# Minibinder mutations against an SMI1/KNR4 family protein

The target was an SMI1/KNR4 family protein from an uncultured Oscillibacter species.

Target sequence: MNALDMFLEPHSEPGVTEEEFRDFEAAYGVVLPEDMKEFYRKQNGGFFREGREYFIDDDEYALPLAEFHGLTRTFHPHILTIEHMLKWQRADGFLPRHLVPFCSDQSGDSYFIEAGGGSNHWVYYIFHEEYDEFLNSFLEHPEDCRAAKSFTDFLEKIHTR

Starting binder: VSEKETKDFLNELRFMQIDLNWYIGALKILVRRGSKKKDIKEMLQYVIDVSEEIAELMKDFEKKLG

This is the structural model for those sequences.
Amino acid sequence: MNALDMFLEPHSEPGVTEEEFRDFEAAYGVVLPEDMKEFYRKQNGGFFREGREYFIDDDEYALPLAEFHGLTRTFHPHILTIEHMLKWQRADGFLPRHLVPFCSDQSGDSYFIEAGGGSNHWVYYIFHEEYDEFLNSFLEHPEDCRAAKSFTDFLEKIHTR
Amino acid sequence: VSEKETKDFLNELRFMQIDLNWYIGALKILVRRGSKKKDIKEMLQYVIDVSEEIAELMKDFEKKLG
């Protein structure tokens, strides 16, 4: 049983196809990490299960996780996709183009992964309400915003309290 | 009101709340930066649309309470 089966509510939408990955990567000029693609091939996002609270950080102010966003198709009518979030981030330029959002907490703050085609795939936690202030701090001290070293590391850090 | 109706209400509210918070955050940034009026209006419309959906969810749940 993989981490996806442990954390997420199942749904009937198929996983992401190779054509969908290719089209997304070409459209946005990103290279999604292979371990992220392996996760999304199995299930195109999903809600975290009710009845438990799942966390990345032990900080007392950390909020529980809510969902992994679907890539371009939604698994539910009112759910933001990675594509929708990325389009808005780029249209106004309020985050670097190589950062791709994929998971949000219950407040709507998101985790972003490096998808620039390099060897690093750091995961960052970014408060969406204060992107300008957070972006400046991120550019100066990105290590302070890091939540995980890779998509796989992110999955391994998901825990209950 | 049943346990299932309560759970369904709380689940839908949670997801609408996540969307609303994201759109409001994006709207604040666009306004603060003095972005194009077209972009501000479009984001404002997303906020309005989700807010109206939340209001309808609330009214439906209130009806179930009696």
């Amino acid at each position: 049983m993989n981490a996806l089966d442990m954390f997420l509510e199942p749904h009937s939408e198929p996983g992401v196809t190779e054509e969908e990955f290719r089209d997304f990567e070409a459209a946005y000029g990103v290279v999604l990490p292979e371990d992220m693609k392996e996760f999304y091939r199995k299930q195109n996002g999903g809600f975290f299960r009710e009845g438990r609270e799942y966390f990345i950080d032990d900080d007392e102010y950390a909020l529980p996780l809510a969902e992994f966003h679907g890539l371009t198709r939604t698994f539910h009518p009112h759910i933001l996709t990675i594509e929708h979030m990325l389009k808005w981030q780029r249209a106004d330029g309020f985050l670097p183009r190589h950062l791709v959002p994929f998971c949000s907490d219950q407040s709507g703050d998101s985790y972003f992964i490096e998808a620039g085609g390099g060897s690093n795939h750091w995961v960052y936690y970014i408060f969406h309400e204060e992107y300008d202030e957070f972006l400046n701090s991120f550019l100066e001290h990105p290590e302070d915003c890091r939540a995980a070293k890779s998509f796989t590391d992110f999955l391994e850090k998901i825990h209950t309290r | 009101v049943s346990e299932k109706e309560t759970k369904d209400f709380l689940n839908e509210l949670r997801f609408m709340q996540i969307d609303l918070n994201w759109y409001i955050g994006a709207l604040k940034i666009l306004v603060r930066r003095g972005s194009k009026k077209k972009d501000i209006k479009e984001m404002l419309q997303y906020v309005i649309d989700v807010s109206e959906e939340i209001a309808e969810l609330m009214k439906d749940f209130e009806k179930k309470l009696g």

All structures and binding effects here were computed rather than measured, and may be mistaken.

## Step 1: R33F

R33F left predicted binding about unchanged and was not kept. On the binder's first helix, Arg33 had formed a salt bridge with target Asp132, hydrogen-bonded to the Asp92 backbone and rested against Phe94. Phenylalanine retained only the Phe94 contact. Binder Arg32 took over the bridge to Asp132, which may have cushioned the loss, while binder Arg14 lost its bridge to target Glu50.

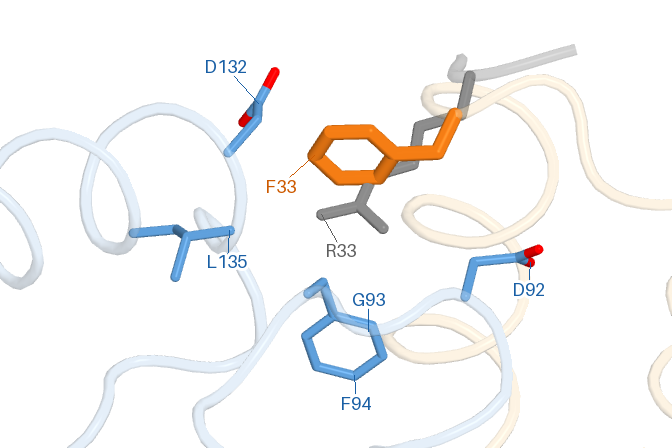
R33F, with the old side chain in gray, the new one in orange, and target Asp92, Phe94 and Asp132 among the residues in blue. The close-ups each come from a single predicted structure, whose polar contacts are dashed; the text goes by what most predictions agree on, which may be fewer bonds.

## Step 2: N11D

N11D scored about level with the starting design, which remained the current lead. Asn11, in the binder's first helix, had lain against target Glu50. Aspartate has a similar shape but adds a negative charge. Its placement was uncertain, so any repulsion from Glu50 could not be judged.

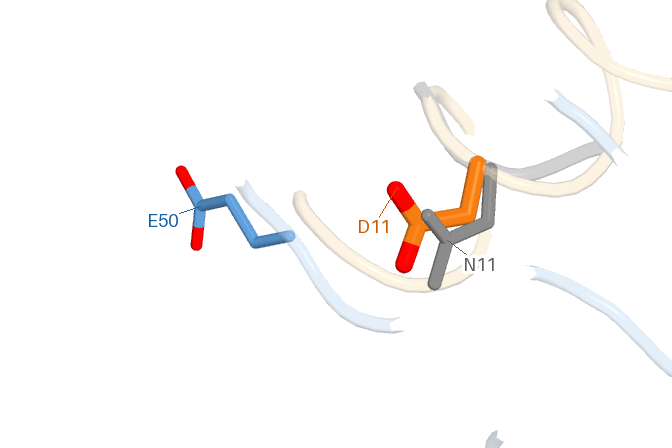
N11D beside target Glu50.

## Step 3: R33W+S35R

With R33W+S35R the modelled interaction got weaker, and both mutations were dropped. Binder Arg33 had engaged target Asp92, Phe94 and Asp132, and Ser35, in the binder's loop, had hydrogen-bonded to Asp92. Neither replacement could be placed reliably. Lost polar contacts or added bulk may have been responsible, but the two mutations could not be separated.

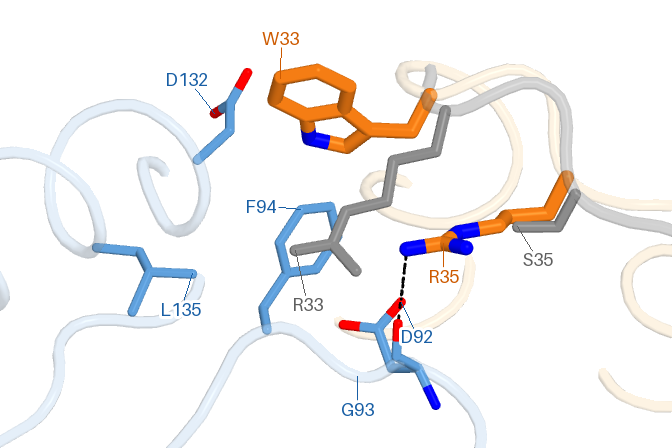
R33W+S35R near target Asp92, Phe94 and Asp132.

## Step 4: E42V

Computed binding hardly moved with E42V, so the current lead stayed. Glu42, on the binder's second helix, had leaned on target Trp88. The variant's geometry was unclear, but tolerance of a short, nonpolar valine suggested that the acidic group was dispensable at this stage.

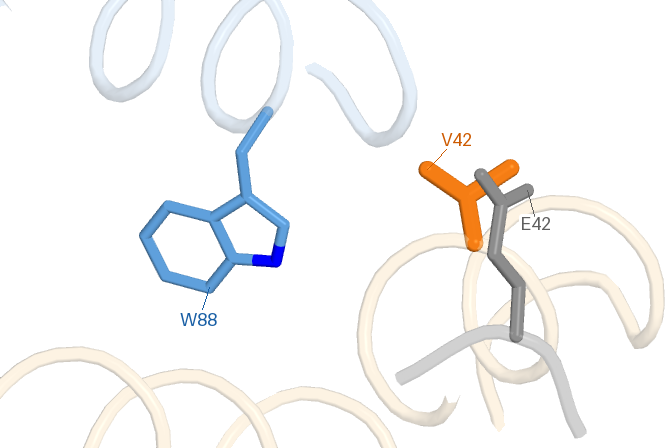
E42V next to target Trp88.

## Step 5: N21Q

N21Q made no clear difference to predicted binding and was set aside. Asn21, in the binder's first helix, had been linked to target His128 by a backbone hydrogen bond. Glutamine carries the same amide on a longer arm, but the model was too uncertain to show whether the link survived.

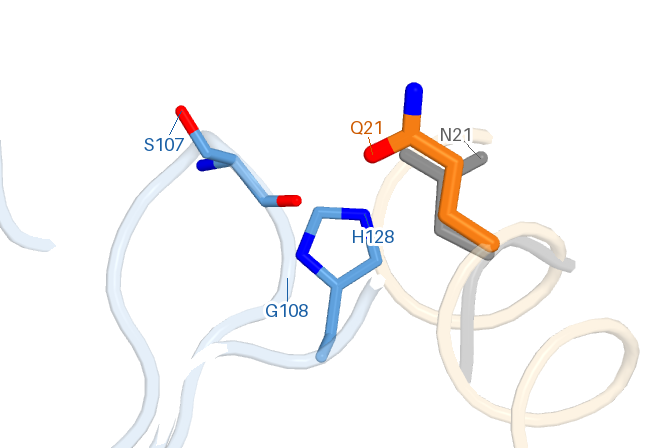
N21Q with target Ser107, Gly108 and His128.

## Step 6: K28E

The charge reversal K28E scored about the same as the current lead and was not adopted. Lys28, on the binder's first helix, had formed a salt bridge with target Glu129, which glutamate cannot do. No dependable structure emerged, though the outcome suggested that this bridge contributed little.

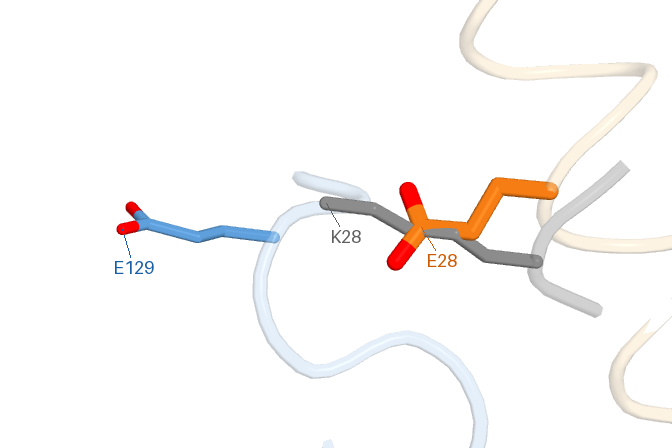
K28E beside target Glu129.

## Step 7: I18M+I29M

Predicted binding was improved by I18M+I29M, and this variant became the current lead. Both positions lay in the binder's first helix. Ile18 had touched target Ala66 and Gln106; Met18 kept both and also reached Glu67, Ser104 and Gly108. Binder Met29 stayed against target Phe94 but gave up Tyr131, and binder Arg14 gained a hydrogen bond to the backbone of target Phe48.

Methionine is longer and more flexible than isoleucine and may have fitted the surface around position 18 better. Neither mutation was tested alone, so the gain could only be assigned to the pair.

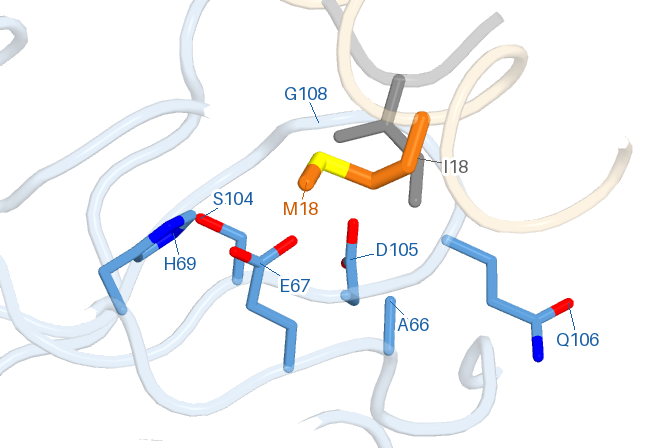
I18M among target Ala66, Glu67, Ser104, Gln106 and Gly108.

## Step 8: Y23V+D49T

Computed binding went down with Y23V+D49T, and the pair was discarded. In the current lead, Tyr23 on the first helix had contacted target Leu80 and His84, with hydrogen bonds to His84 and the His78 backbone. Asp49, on the binder's second helix, had also touched His78. Valine lacks tyrosine's reach and hydroxyl, a plausible cost, but the new arrangement was uncertain and D49T may have contributed.

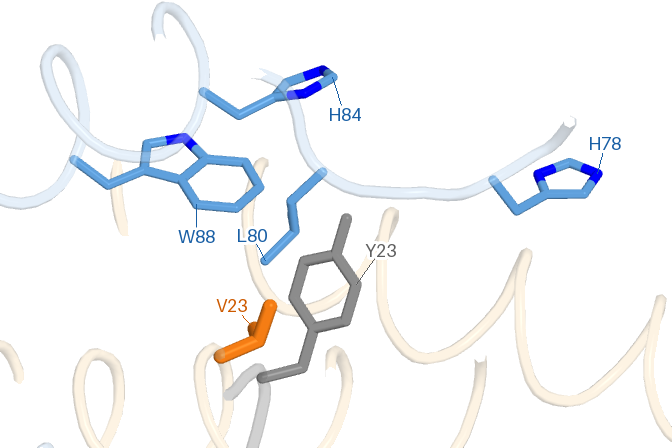
Y23V with target His78, Leu80, His84 and Trp88.

## Step 9: D39E

D39E left the modelled interaction about as strong as before and was not carried forward. Asp39, in the binder's second helix, had sat against target Trp88. The longer glutamate instead brought its negative charge close to target Asp92. Like charges repel, yet no clear penalty appeared here.

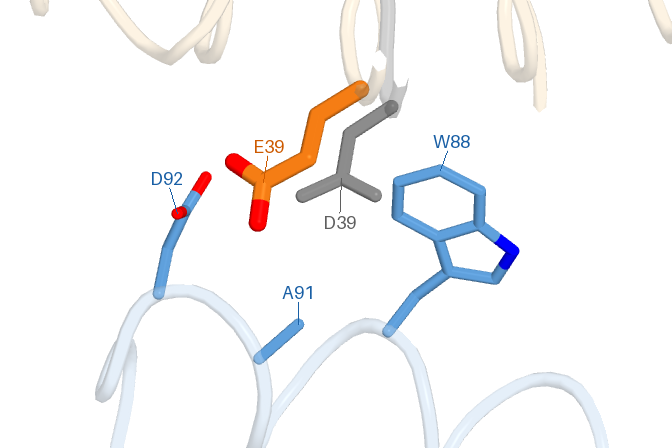
D39E near target Trp88, Ala91 and Asp92.

## Step 10: Q17T

Q17T scored far above the current lead and replaced it. Neither glutamine nor threonine at this first-helix position made steady contact with the target, and the differences appeared elsewhere. Binder Arg14 gained a salt bridge to target Glu9 and contact with Phe47, while binder Phe15 reached target Phe75. Binder Lys7 parted from target Glu50, and binder Met18 from target Gln106 and Gly108.

Threonine may have altered how the helix sat on the target, but direct contacts did not explain so large a gain.

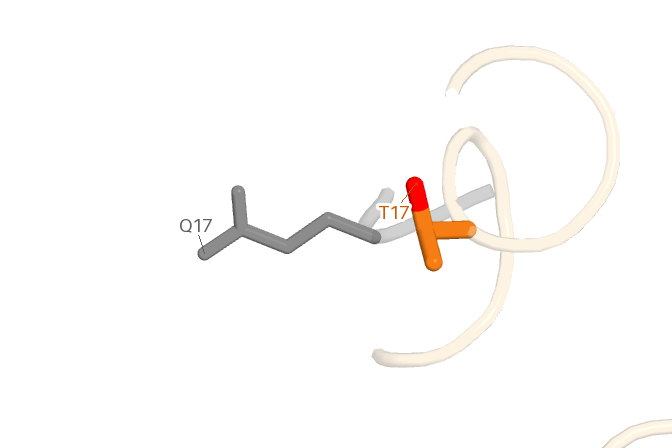
Q17T, with no target residue near enough to be drawn.

## Step 11: R14K

Predicted binding was sharply reduced by R14K, so arginine stayed. From the binder's first helix, Arg14 had formed salt bridges with target Glu9 and Glu50, lain against Phe47 and hydrogen-bonded to the Phe48 backbone. Lysine only grazed target Glu50 and Gln106. Among other shifts, binder Glu12 and Phe15 both lost contact with target His76.

Positive charge alone was apparently insufficient. Arginine's flat guanidinium group can donate hydrogen bonds to several partners over a wider span than lysine's amine.

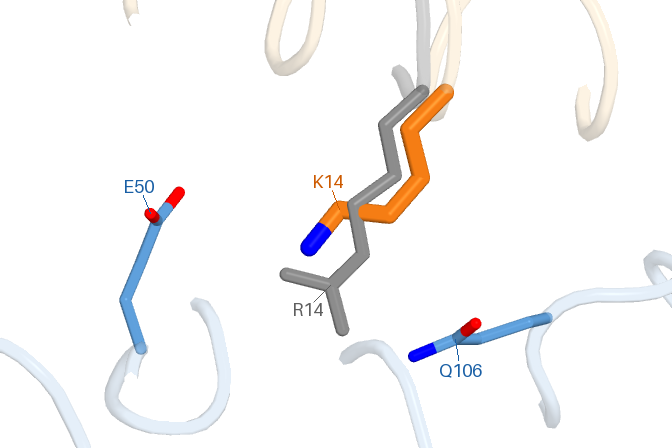
R14K near target Glu50 and Gln106, with the old binder overlaid on the new pose.

## Step 12: V1P+F15M

V1P+F15M made the modelled interaction much weaker and was rejected. The binder's first residue had no steady target contact before or after. Phe15, in its first helix, had touched target Phe47, Phe75 and His76, of which methionine kept only Phe47. Binder Arg14 also lost target Glu9 and Phe47. Removing a ring from this aromatic patch seemed the likelier cause, although an effect of proline could not be excluded.

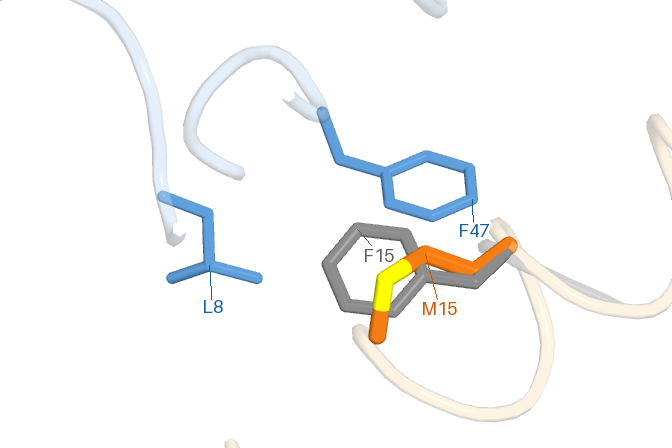
F15M near target Leu8 and Phe47, with the old binder overlaid on the new pose.

## Step 13: Y23H

Computed binding went up with Y23H, which joined the current lead. By this stage, binder Tyr23 had been touching only target Leu80. Histidine instead hydrogen-bonded to target His84. Nearby, binder Met16 and Asp19 both came against target His78, with Asp19 adding a hydrogen bond, while contacts from binder Arg14 to target Glu9, Phe15 to Phe75 and Met18 to Phe47 were lost. The smaller polar ring may have let the helix settle closer to the target's histidines.

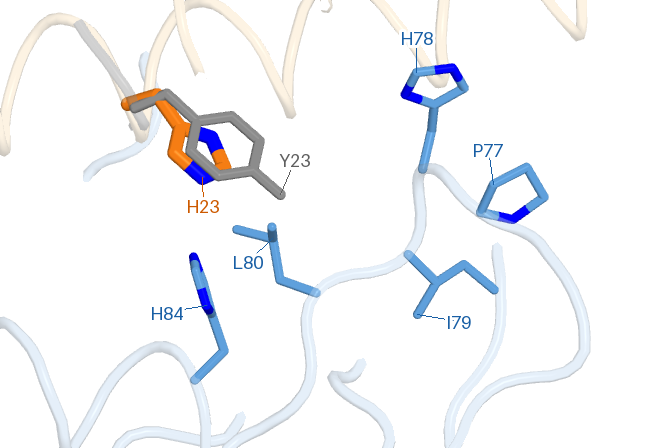
Y23H with target His78, Leu80 and His84.

## Step 14: W22Q+G25L

W22Q+G25L scored far below the current lead and was dropped. Trp22, on the binder's first helix, had nestled among target Leu80, His84, Met85, Trp88, Gln89 and Gly108. One turn along, binder Gly25 had just brushed target His128. The variant could not be positioned with confidence. Glutamine probably could not replace tryptophan's broad nonpolar surface, and leucine may have crowded the interface.

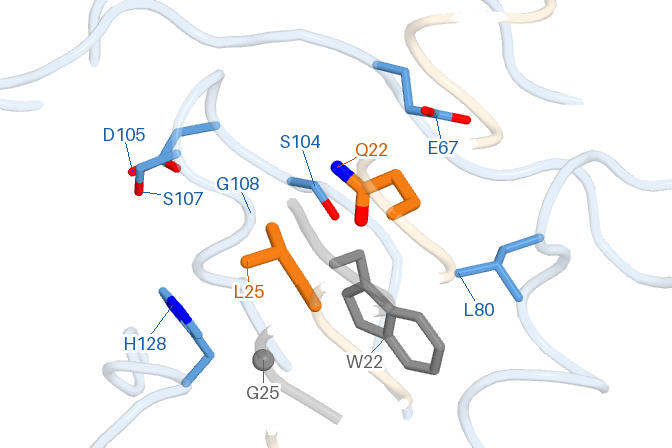
W22Q+G25L with target residues including Leu80, Gly108 and His128.

## Step 15: M18Y+W22S

With M18Y+W22S, computed binding went down steeply, and neither mutation was kept. Binder Met18 had touched target Ala66, Glu67, Leu80 and Gln106, adjoining the patch covered by binder Trp22. The new contacts could not be established. Serine would leave much of the tryptophan's space empty, while tyrosine is bulkier and stiffer than methionine. As in step 14, the result implicated Trp22 without isolating it.

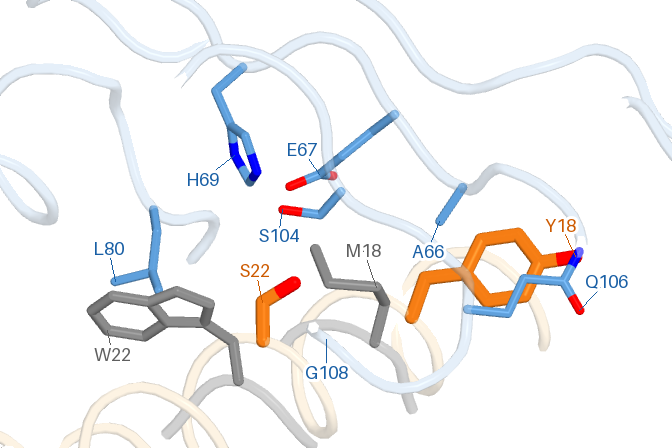
M18Y+W22S among target Ala66, Glu67, Leu80, Gln106 and Gly108.

## Step 16: Y46K

Predicted binding was essentially unchanged by Y46K, and the current lead stood. Tyr46, on the binder's second helix, had rested against target His84 and Trp88. Lysine kept the Trp88 contact, perhaps because its long chain and positive charge both suit an aromatic face. Binder Phe15 gained target Leu8 and Phe75, and binder Met18 gained target Phe47, possibly offsetting the loss of His84.

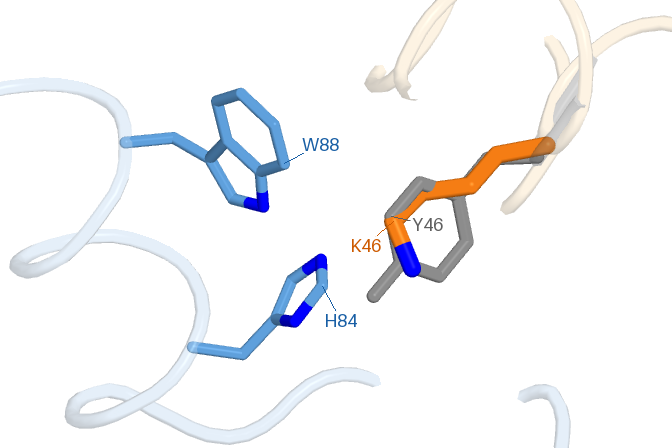
Y46K beside target His84 and Trp88.

## Step 17: H23Y+E42D

The modelled interaction got weaker with H23Y+E42D, so the pair was not retained. Restoring binder Tyr23 traded the hydrogen bond to target His84 for contact with Leu80. Target His78 lost its contact with binder Met16 and its hydrogen bond to binder Asp19, which now lay near the like charge of target Glu67. Binder Glu42 had formed a salt bridge with target Lys87 and leaned on Trp88; the shorter aspartate merely skimmed Trp88.

Step 13 suggested that the return to tyrosine could explain the decline by itself, leaving the share of E42D unknown.

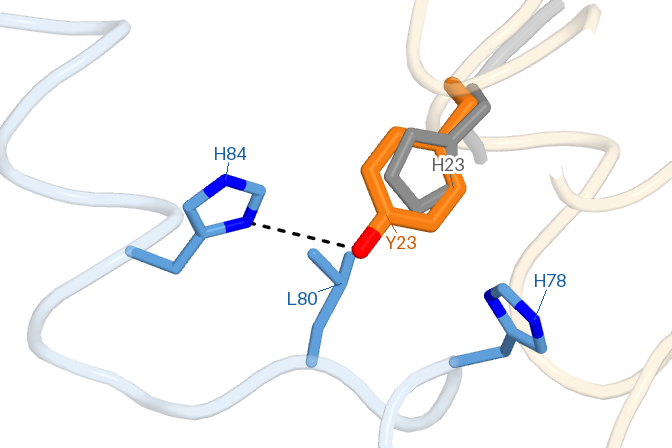
H23Y with target His78, Leu80 and His84.

## Step 18: D19S

D19S reduced predicted binding and was discarded. Asp19, in the binder's first helix, had sat against target His78 and hydrogen-bonded to it. Serine made only glancing contact with target His78 and Leu80, and binder Arg14 no longer rested on target Glu50. Serine's short, neutral side chain was probably a poorer partner for the histidine than a carboxylate.

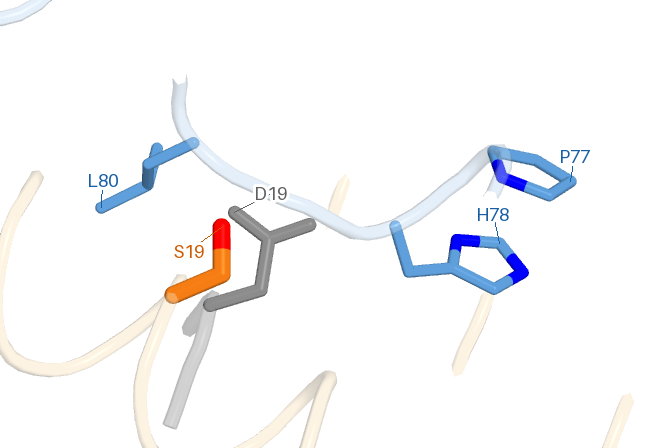
D19S near target Pro77, His78 and Leu80.

## The final design

The best design carried Q17T+I18M+Y23H+I29M, from steps 7, 10 and 13. Its predicted binding was far stronger than that of the starting design, and its interface was modelled with confidence.

Final binder: VSEKETKDFLNELRFMTMDLNWHIGALKMLVRRGSKKKDIKEMLQYVIDVSEEIAELMKDFEKKLG

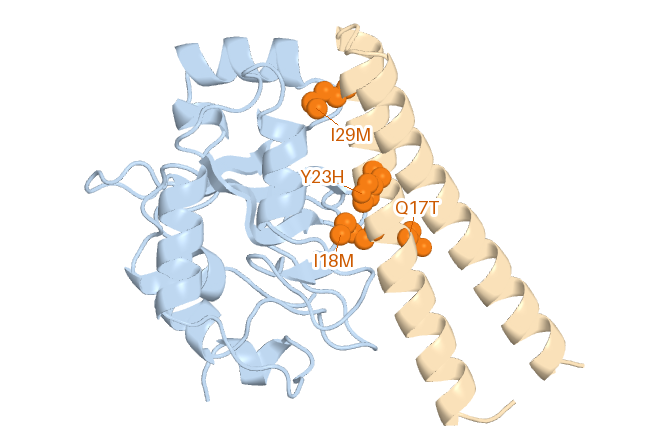
The final complex, with the target in pale blue, the binder in pale orange and the side chains changed by Q17T+I18M+Y23H+I29M as orange spheres.

## What the predictions favored

The predictions favored an interface carried mainly by the binder's first helix. Position 14 called for arginine, facing target Glu50 and the Phe48 backbone. Paired mutations pointed, less directly, to an aromatic ring at 15 against target Phe47 and His76, a flexible methionine at 18 beside target Ala66 and Gln106, and tryptophan at 22 among target Leu80, Met85 and Trp88. Target His78 and His84 were best served by hydrogen-bonding partners, aspartate at 19 and histidine at 23. Threonine was strongly preferred to glutamine at 17, despite making no steady contact.

Binder positions 11, 21, 28, 33, 39, 42 and 46 each tolerated a single substitution without a predicted gain. The changes to avoid were lysine at 14, serine at 19 and tyrosine in place of histidine at 23. On the evidence of pairs only, the predictions also disfavored methionine at 15, smaller polar residues at 22, valine at 23, and added bulk at 33 and 35 together.